# Mutations in a minibinder against a BMC domain-containing protein

The target is a BMC domain-containing protein from Atopobiaceae.

Target sequence: MSNSDADQGSVAVPSRDSADTQVAPAPPKGEGYDLSRGSMDDFGFVYEGKLHIRTEFVSGLQVTFAHILAHPNPWILEDLQLGPFPDPEKVALGLVNCMPVELLPVIVDLMAKSSNVDIQIADRFMGTIMLTGTFSAVRSAMQSSIAWLGTHISGISLPAEITTS

Starting binder sequence: DEELKELIEEYDKYLDEFEKLIEYYEERGEYEEVRRVSLSMRIIEILFSIVRYNDFSEKEVDELLDLIKRYLEFLKNLVEQQ

Backbone model:
Amino acid sequence: MSNSDADQGSVAVPSRDSADTQVAPAPPKGEGYDLSRGSMDDFGFVYEGKLHIRTEFVSGLQVTFAHILAHPNPWILEDLQLGPFPDPEKVALGLVNCMPVELLPVIVDLMAKSSNVDIQIADRFMGTIMLTGTFSAVRSAMQSSIAWLGTHISGISLPAEITTS
Amino acid sequence: DEELKELIEEYDKYLDEFEKLIEYYEERGEYEEVRRVSLSMRIIEILFSIVRYNDFSEKEVDELLDLIKRYLEFLKNLVEQQ
């Protein structure tokens, strides 16, 4: 059975400065987020043109890896219930993992807006994203998203390259 | 290669316990936890298939196996909380 309804929710970061009452547990747990409403508002604020993630519980922000399978076997994709695919022979599979999970809605929003790709998996609990489309669409979505993160998020660690196999 | 086989065997060893964990959460109406467990299991199985059927560099295999280990440890920890 395919689980195509992405798991709900990053928990909004609780209150900021109630020293004696509302310290958020680490890591923040997701409530449902709504990509159509600019999910970034749930996780941080913009200052000097950069997004600052609103969490005290994560020591570093990172995309831990980014890989593209340029020509995965189409019947394997169907068996894994990734799809549907109008042209399975031209499908590439992108794999991205991020930490902390609060980055995930940001990355998914950037990918969905930047290219003709389908987000097949968006795991709000462990930060894994799997996306499909043509190779050029998948590469473009991943490249532009990583570039945007590097420009707009202070202190983020990014992979040196998007590897392809 | 041998490491992948060991991870698959370890996953298979725990599979009944993961499925019981899903049933436990379903009976309690804890549907967010049902989704956590079921999605993690699906992701591990996708990653197993991807690593098994495609050629990767050694570095890429190491990264994918590390991700599989993170998911497997997450699931095993949930089982142990029961």

All structures here are predicted, and every binding outcome is computed from their interfaces rather than measured.

## The rim and the nonpolar core

Round 1 introduces Glu32Asp and Arg70Tyr into the binder. Glu32 rests on target Phe125, while Arg70 hydrogen-bonds to target Asn97 and touches Met99. After these mutations, the binder is predicted to hold the target far more loosely. Asp32 hardly reaches Phe125, and Tyr70 trades the Asn97 bond for contact with target Met126, including a backbone hydrogen bond. The binder shifts and loses hydrogen bonds to target His67 and Thr163, a possible cause. The starting sequence remains the best design so far; each round builds on that design, and only improvements are carried forward.

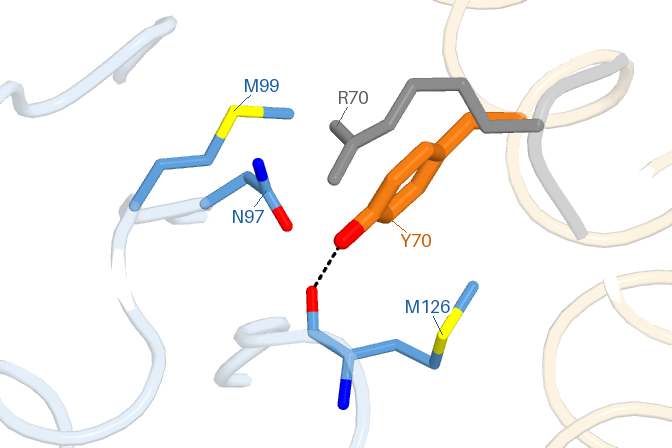
Arg70Tyr near target Asn97, Met99 and Met126, with the old side chain in gray, the new one in orange and target residues in blue. The close-ups each come from a single predicted structure, whose polar contacts are dashed; only those that persist from model to model count as bonds in the text.

Round 2 makes Ile46Met and Ile50Thr in helix 2. Ile46 lies against target Leu80 and Met130, and Ile50 against target Leu69, Leu93 and Leu95. The pair leaves a much weaker predicted binder. No reliable bound arrangement emerges. Flexible methionine and small, polar threonine may fit this nonpolar surface poorly, though their effects cannot be separated.

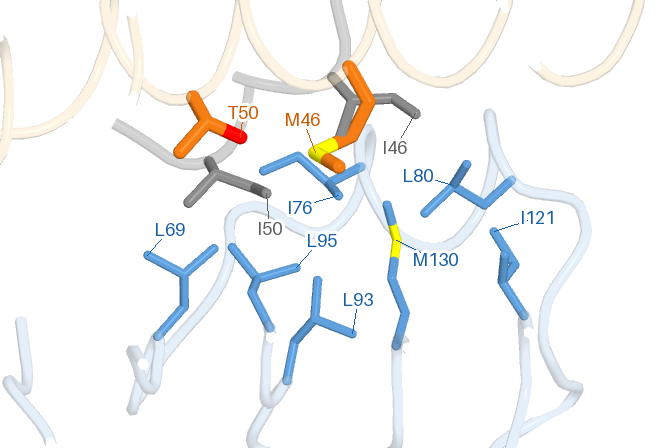
Ile46Met and Ile50Thr with target Leu69, Leu80, Leu93, Leu95 and Met130.

Round 3 combines Arg36Gln, Arg42Leu, Ile46Leu and Leu67Ile. Arg36 touches target Phe125, Arg42 hydrogen-bonds to the backbone of target Leu80 and Gln81, Ile46 meets Leu80 and Met130, and Leu67 meets target Phe65. With these installed, the binder is expected to prove far inferior. Again its placement is uncertain. Leucine cannot make Arg42's hydrogen bonds, and altered branching at 46 and 67 may also disturb packing.

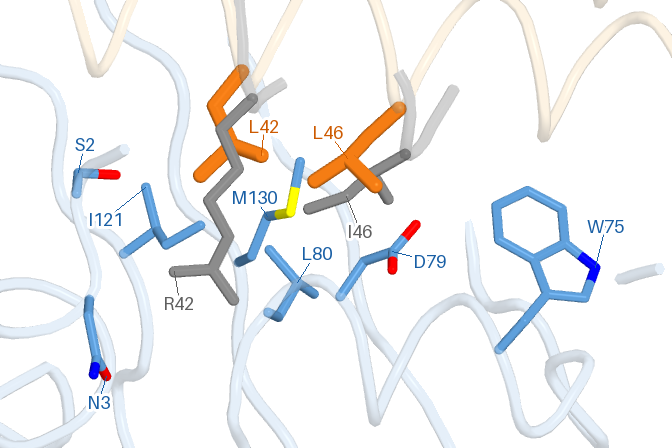
Arg42Leu and Ile46Leu near target Asp79, Leu80, Ile121 and Met130.

## Around target Leu80 and Phe65

Round 4 tests Ser49Lys and Glu63Gly. Ser49 touches target Leu80; Glu63 lies on target Phe65 and hydrogen-bonds to His67. Predicted binding goes up, and both mutations are kept. Lys49 retains the Leu80 contact and forms a salt bridge with target Asp79, while Gly63 only grazes Phe65. The new charge pair is a plausible contributor, as is room for the binder to resettle. The shift also brings binder Arg35 near the like-charged target Arg124.

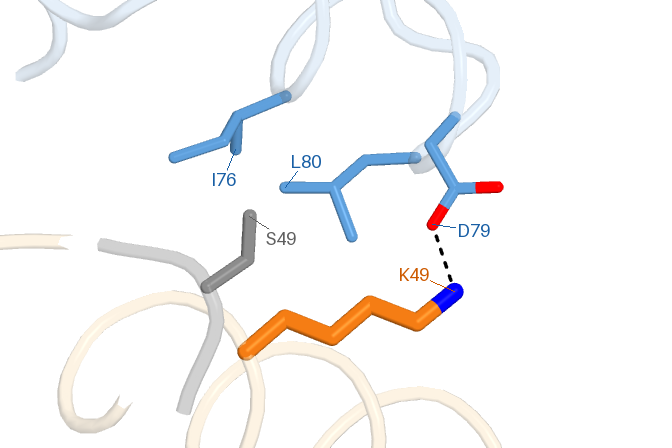
Ser49Lys beside target Ile76, Asp79 and Leu80.

Round 5 makes Gly63Val, at the glycine that grazes target Phe65. In silico, this should sharply lower affinity. Val63 does pack against Phe65, but the binder moves, and its Leu67 leaves target Asn97 for Phe65. The contacts offer no clear explanation, although a β-branched residue may suit this helical position poorly.

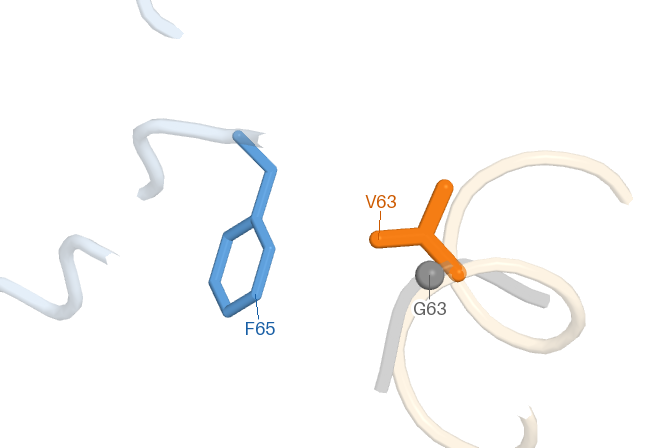
Gly63Val beside target Phe65.

Round 6 pairs Ile46Gln with Leu64Ala. Ile46 contacts target Leu80 and Met130, and Leu64 contacts target Phe65. The mutations greatly weaken modelled binding. Ala64 still touches Phe65, but Gln46 loses Met130, and the displaced binder gives up some packing on target Phe125. A polar amide in the core and reduced bulk at 64 could both contribute.

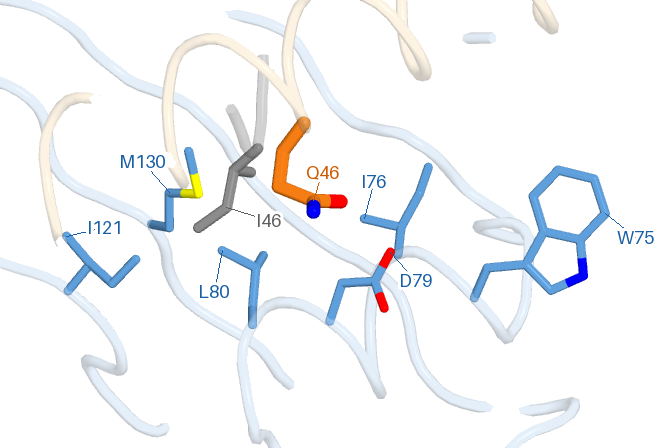
Ile46Gln near target Leu80, Ile121 and Met130.

## Around target Asp123 and the Phe125 loop

Round 7 introduces Leu39Ile and Arg70His. Leu39 sits on target Asp123 and Phe125; Arg70 bonds to target Asn97 and touches Met99. Afterward, the binder is predicted to grip far more loosely. Ile39 keeps the same partners, whereas His70 touches target Met99 and Met126 without bonding to Asn97. As in round 1, that missing bond is a suspect, but it is not tested alone.

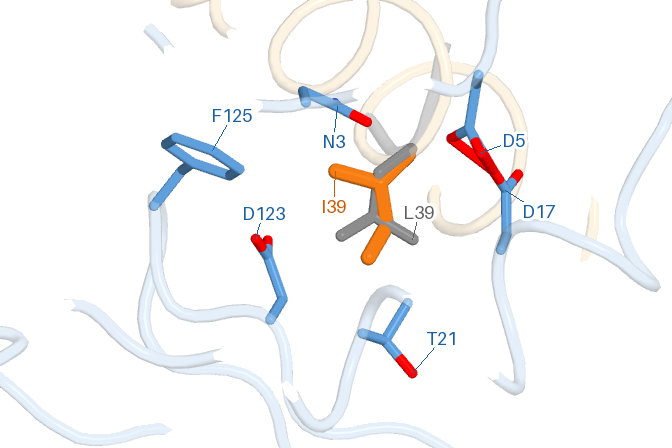
Leu39Ile near target Asp123 and Phe125, with the old binder superimposed on the new pose.

Round 8 makes Arg36Glu, replacing a residue that rests on target Phe125. This leaves a roughly equivalent binder in the prediction, and Arg36 stays. Glu36 also touches Phe125, suggesting that this contact uses the side chain's carbon stem and depends little on charge.

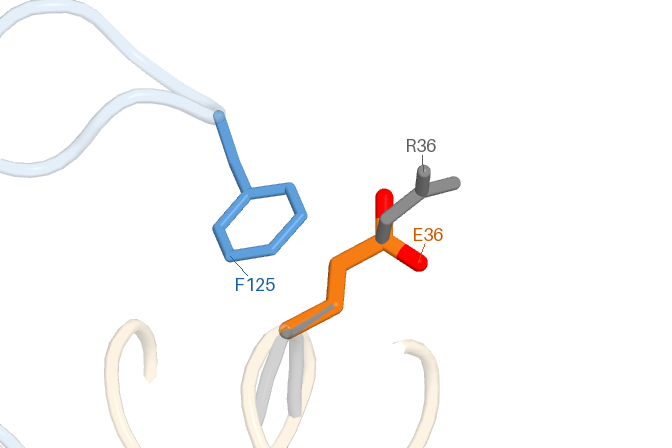
Arg36Glu beside target Phe125, with the old binder superimposed on the new pose.

Round 9 tests Ile43Val, where the isoleucine meets target Ile121 and Asp123. With valine installed, the binder is expected to prove superior, and it becomes the best design so far. Val43 touches target Asp123 and Thr128. Binder Ile46 now reaches Ile121, Leu47 meets target Met130, and Lys49 bonds to the backbone of target Asp79. Removing one methyl group probably lets helix 2 seat more snugly.

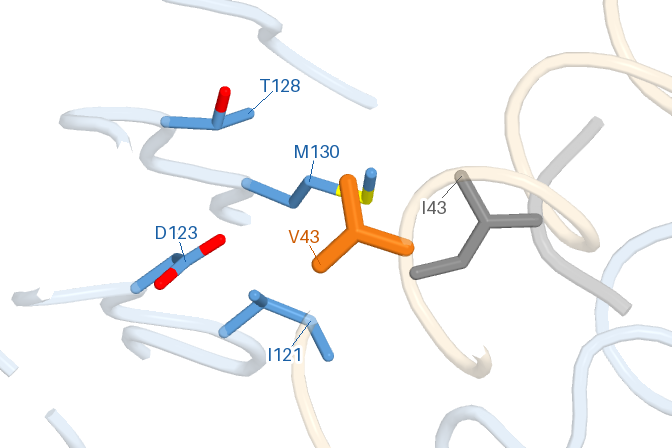
Ile43Val among target Ile121, Asp123, Thr128 and Met130.

Round 10 combines Arg36Glu with Tyr71Arg. Arg36 touches target Phe125; Tyr71 hydrogen-bonds to target Asp123 and Thr128 and packs against Met126. Computed binding goes down steeply. Glu36 keeps its contact, and Arg71 forms a salt bridge with Asp123 while retaining the Thr128 bond, but binder Val43 and Ile46 lose some packing. Since Arg36Glu was neutral earlier, Tyr71Arg is the likelier cause: a charge pair apparently cannot replace the rigid ring.

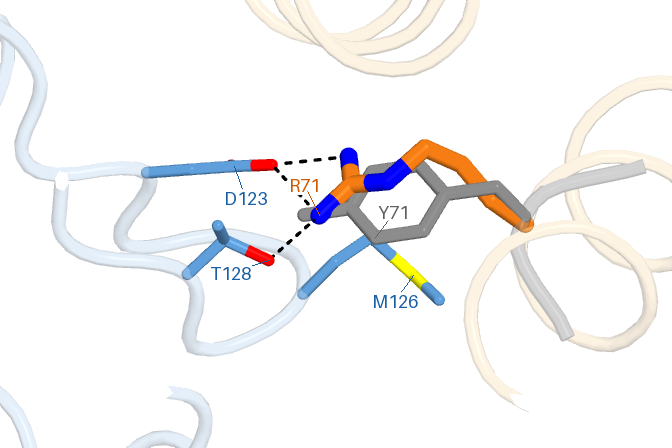
Tyr71Arg near target Asp123, Met126 and Thr128, with the old binder superimposed on the new pose.

## The Phe65 strand and flanking contacts

Round 11 makes Leu64Met, where leucine lies on target Phe65. In silico, this should scarcely alter affinity, and it is not kept. Met64 also reaches target Leu95, but helix 2 loses contacts with target Ile121, Asp79 and Leu80, perhaps cancelling the gain.

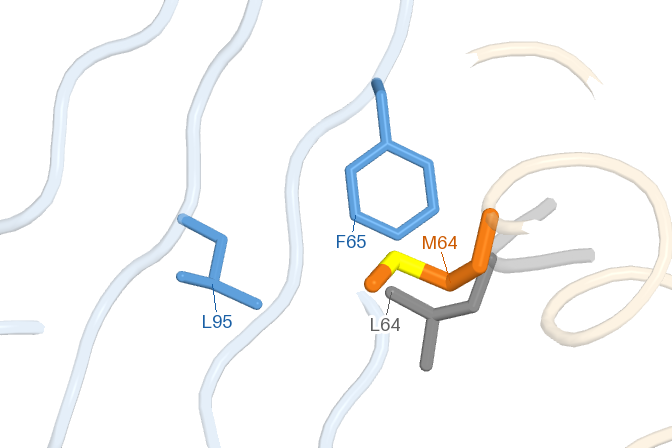
Leu64Met beside target Phe65 and Leu95.

Round 12 introduces Arg35Glu, Arg42Lys, Leu64Tyr and Phe74His. Arg35 touches target Phe125 near Arg124, Arg42 bonds to the backbone of target Leu80 and Gln81, Leu64 meets target Phe65, and Phe74 meets target Met126. The set strengthens predicted binding and is carried forward. Glu35 forms a salt bridge with Arg124, replacing the one from binder Glu32. Tyr64 packs on Phe65 and target His67 and hydrogen-bonds to the latter. Lys42 exchanges the backbone bonds for contact with target Ile121, and His74 stays on Met126. Binder Lys59 and Glu60 also engage target Glu161 and Ser165, respectively. Relieved charge repulsion and better coverage of the strand are plausible reasons, but no mutation is isolated.

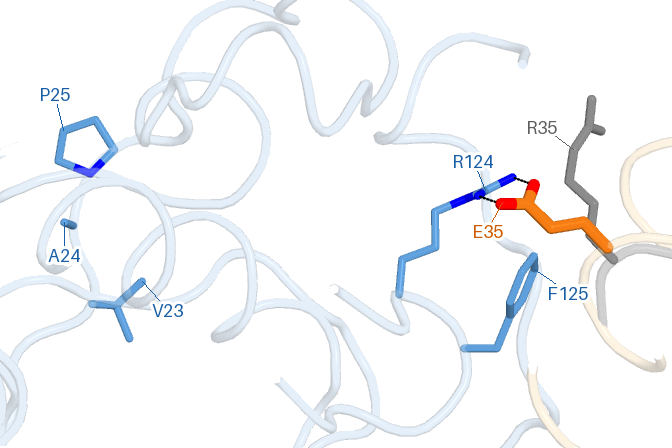
Arg35Glu near target Arg124 and Phe125.

Round 13 pairs Arg36Glu with Phe56Leu. Arg36 touches target Phe125, and the binder's loop residue Phe56 covers target His67, Leu69 and Ser165. The mutant is predicted to hold on about as tightly as the best design so far, which stands. Glu36 keeps its contact, while Leu56 only brushes His67 and Ser165. Binder Asn54 takes up contact with Leu69, possibly compensating.

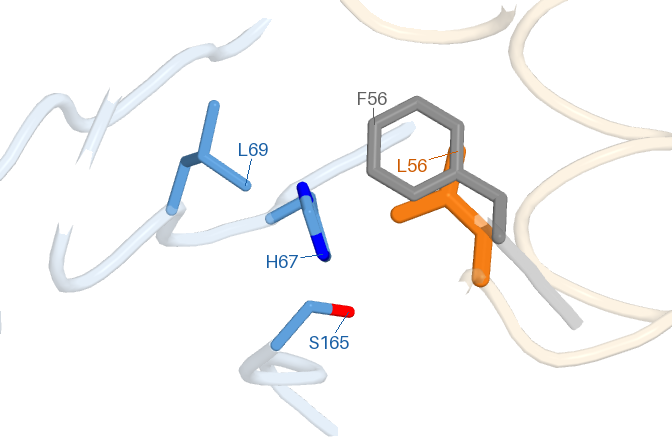
Phe56Leu near target His67, Leu69 and Ser165.

Round 14 makes Glu35Trp, Tyr53Gln, Leu67Met and Arg70Glu. Glu35 pairs with target Arg124 and touches Phe125, Tyr53 lies on target Trp75 and Ile76, Leu67 touches target Asn97, and Arg70 bonds to it. These leave a far weaker predicted binder. Trp35 adds contact with target Val11, and Met67 with target Phe65 and Thr128, but Gln53 loses Ile76 and Glu70 merely skims target Met126. The extra packing probably cannot repay the lost Arg124 salt bridge and Asn97 bond.

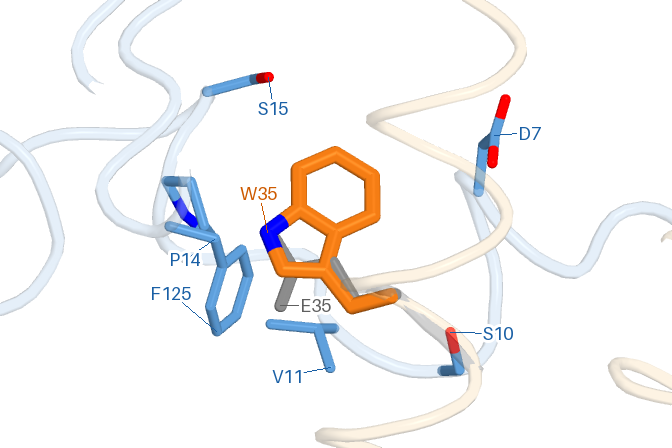
Glu35Trp near target Val11 and Phe125, with the old binder superimposed on the new pose.

Round 15 tests Tyr64Arg. The tyrosine packs on target Phe65 and His67 and bonds to His67. With arginine installed, the binder is expected to prove much inferior. Arg64 keeps those contacts, yet the binder's links to target Glu161, Ser165 and the Asp79 backbone disappear. Since leucine, methionine and tyrosine are all accommodated, a positive charge may be unwelcome on this largely nonpolar patch.

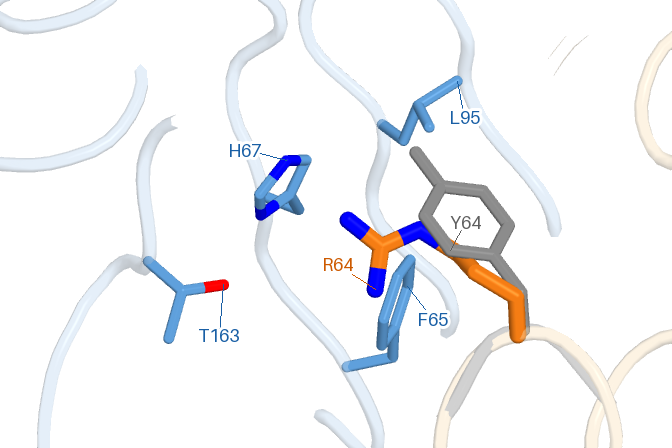
Tyr64Arg among target Phe65, His67, Leu95 and Thr163.

## The interface periphery

Round 16 makes Arg36Gln, at the arginine resting on target Phe125. Predicted binding stays about level, so Arg36 is retained. Gln36 makes the same contact, again suggesting that charge matters little here.

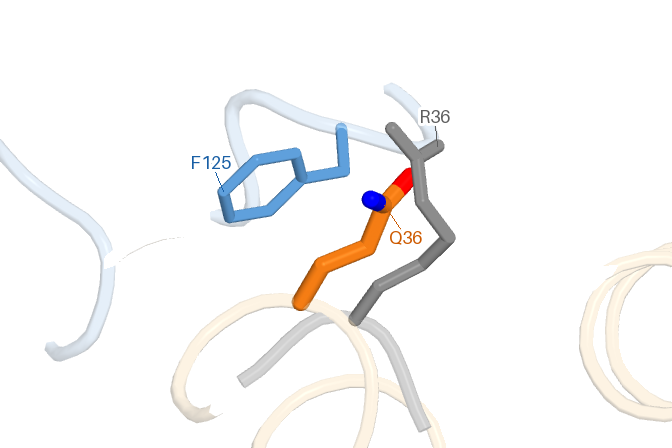
Arg36Gln beside target Phe125.

Round 17 combines Glu35Thr, Tyr64Phe, Arg70Tyr and Tyr71Lys. The old residues form polar bonds with the target: Glu35 with Arg124, Tyr64 with His67, Arg70 with Asn97, and Tyr71 with Asp123 and Thr128. In silico, the set should lower affinity greatly. Thr35, Phe64 and Tyr70 keep only packing contacts, although binder Glu32 takes over the Arg124 salt bridge. Lys71 pairs with Asp123 and bonds to Asn97, Thr128 and the target Met126 backbone. Its bonds apparently cannot offset the combined losses, which include the links to target Glu161 and Ser165.

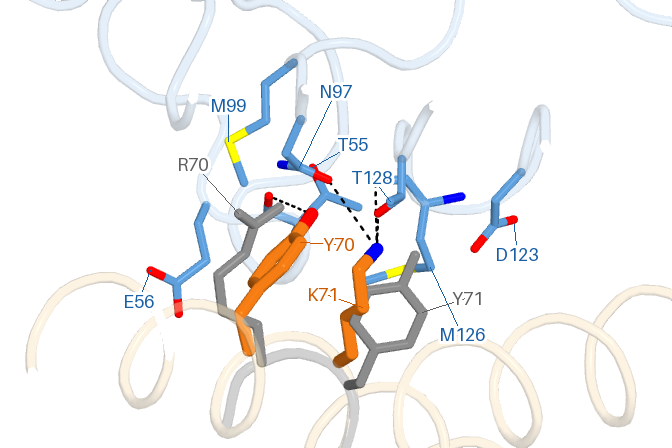
Tyr71Lys and Arg70Tyr near target Asn97, Met99, Asp123, Met126 and Thr128.

Round 18 introduces Arg36Glu, Glu45Arg, Phe56Leu and Glu60Met. Arg36 touches target Phe125, and Glu45 has no consistent partner. Phe56 covers target His67, Leu69 and Ser165, while Glu60 touches His67 and bonds to Ser165. The mutations leave modelled binding essentially unchanged and are not kept. Glu36 stays on Phe125, Arg45 just reaches target Asp79, Leu56 makes only glancing contacts, and Met60 packs on His67 and target Thr163. Small gains and losses probably balance.

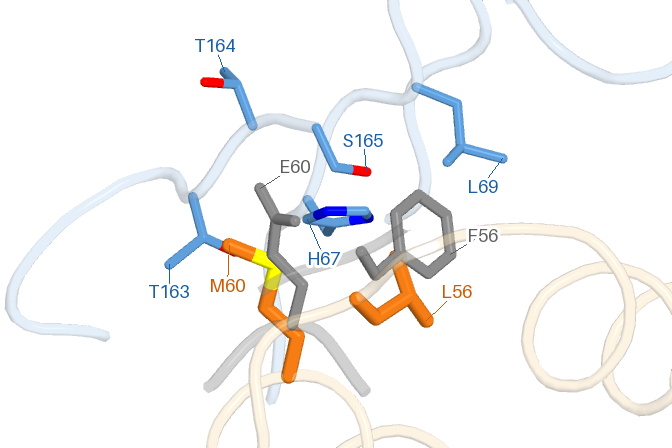
Glu60Met and Phe56Leu near target His67, Leu69, Thr163 and Ser165.

## The resulting interface

The best design overall comes from round 12 and carries Arg35Glu, Arg42Lys, Ile43Val, Ser49Lys, Glu63Gly, Leu64Tyr and Phe74His. It is predicted to bind far better than the starting design, with a confidently modelled interface.

Final binder sequence: DEELKELIEEYDKYLDEFEKLIEYYEERGEYEEVERVSLSMKVIEILFKIVRYNDFSEKEVDGYLDLIKRYLEHLKNLVEQQ

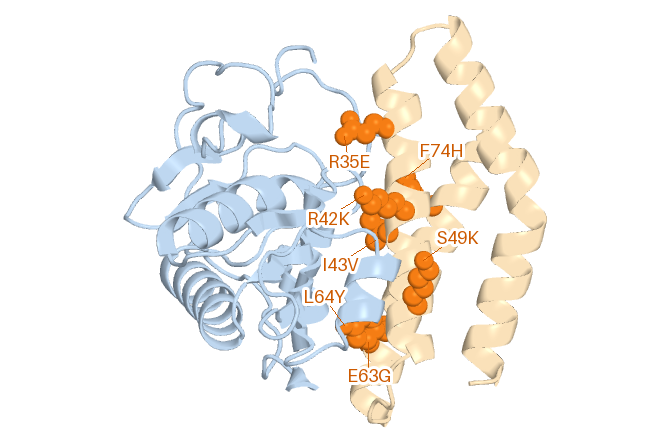
The whole final complex, with the target in pale blue, the binder in pale orange and side chains that differ from the start as orange spheres.

The predictions favor a nonpolar core on binder helix 2: Ile46 against target Leu80 and Met130, Ile50 against target Leu69, and the smaller valine at 43. Around it, they favor complementary charges, with Glu35 facing target Arg124 and Lys49 facing target Asp79. On helix 3, they favor glycine over valine at 63, an uncharged bulky residue such as tyrosine at 64 against target Phe65 and His67, Arg70 bonding to target Asn97, and Tyr71 bonding to target Asp123 and Thr128. Binder position 36 tolerates positive, negative and neutral side chains, and 56 accepts leucine.

The predictions disfavor valine at 63 and arginine at 64, each tested alone. They also argue against replacing Ile46, Ile50, Arg70 or Tyr71, although that evidence, like the support for Glu35, Lys49 and Tyr64, comes from combined mutations. An added contact or salt bridge does not by itself ensure better predicted binding, because contacts elsewhere can be lost with it.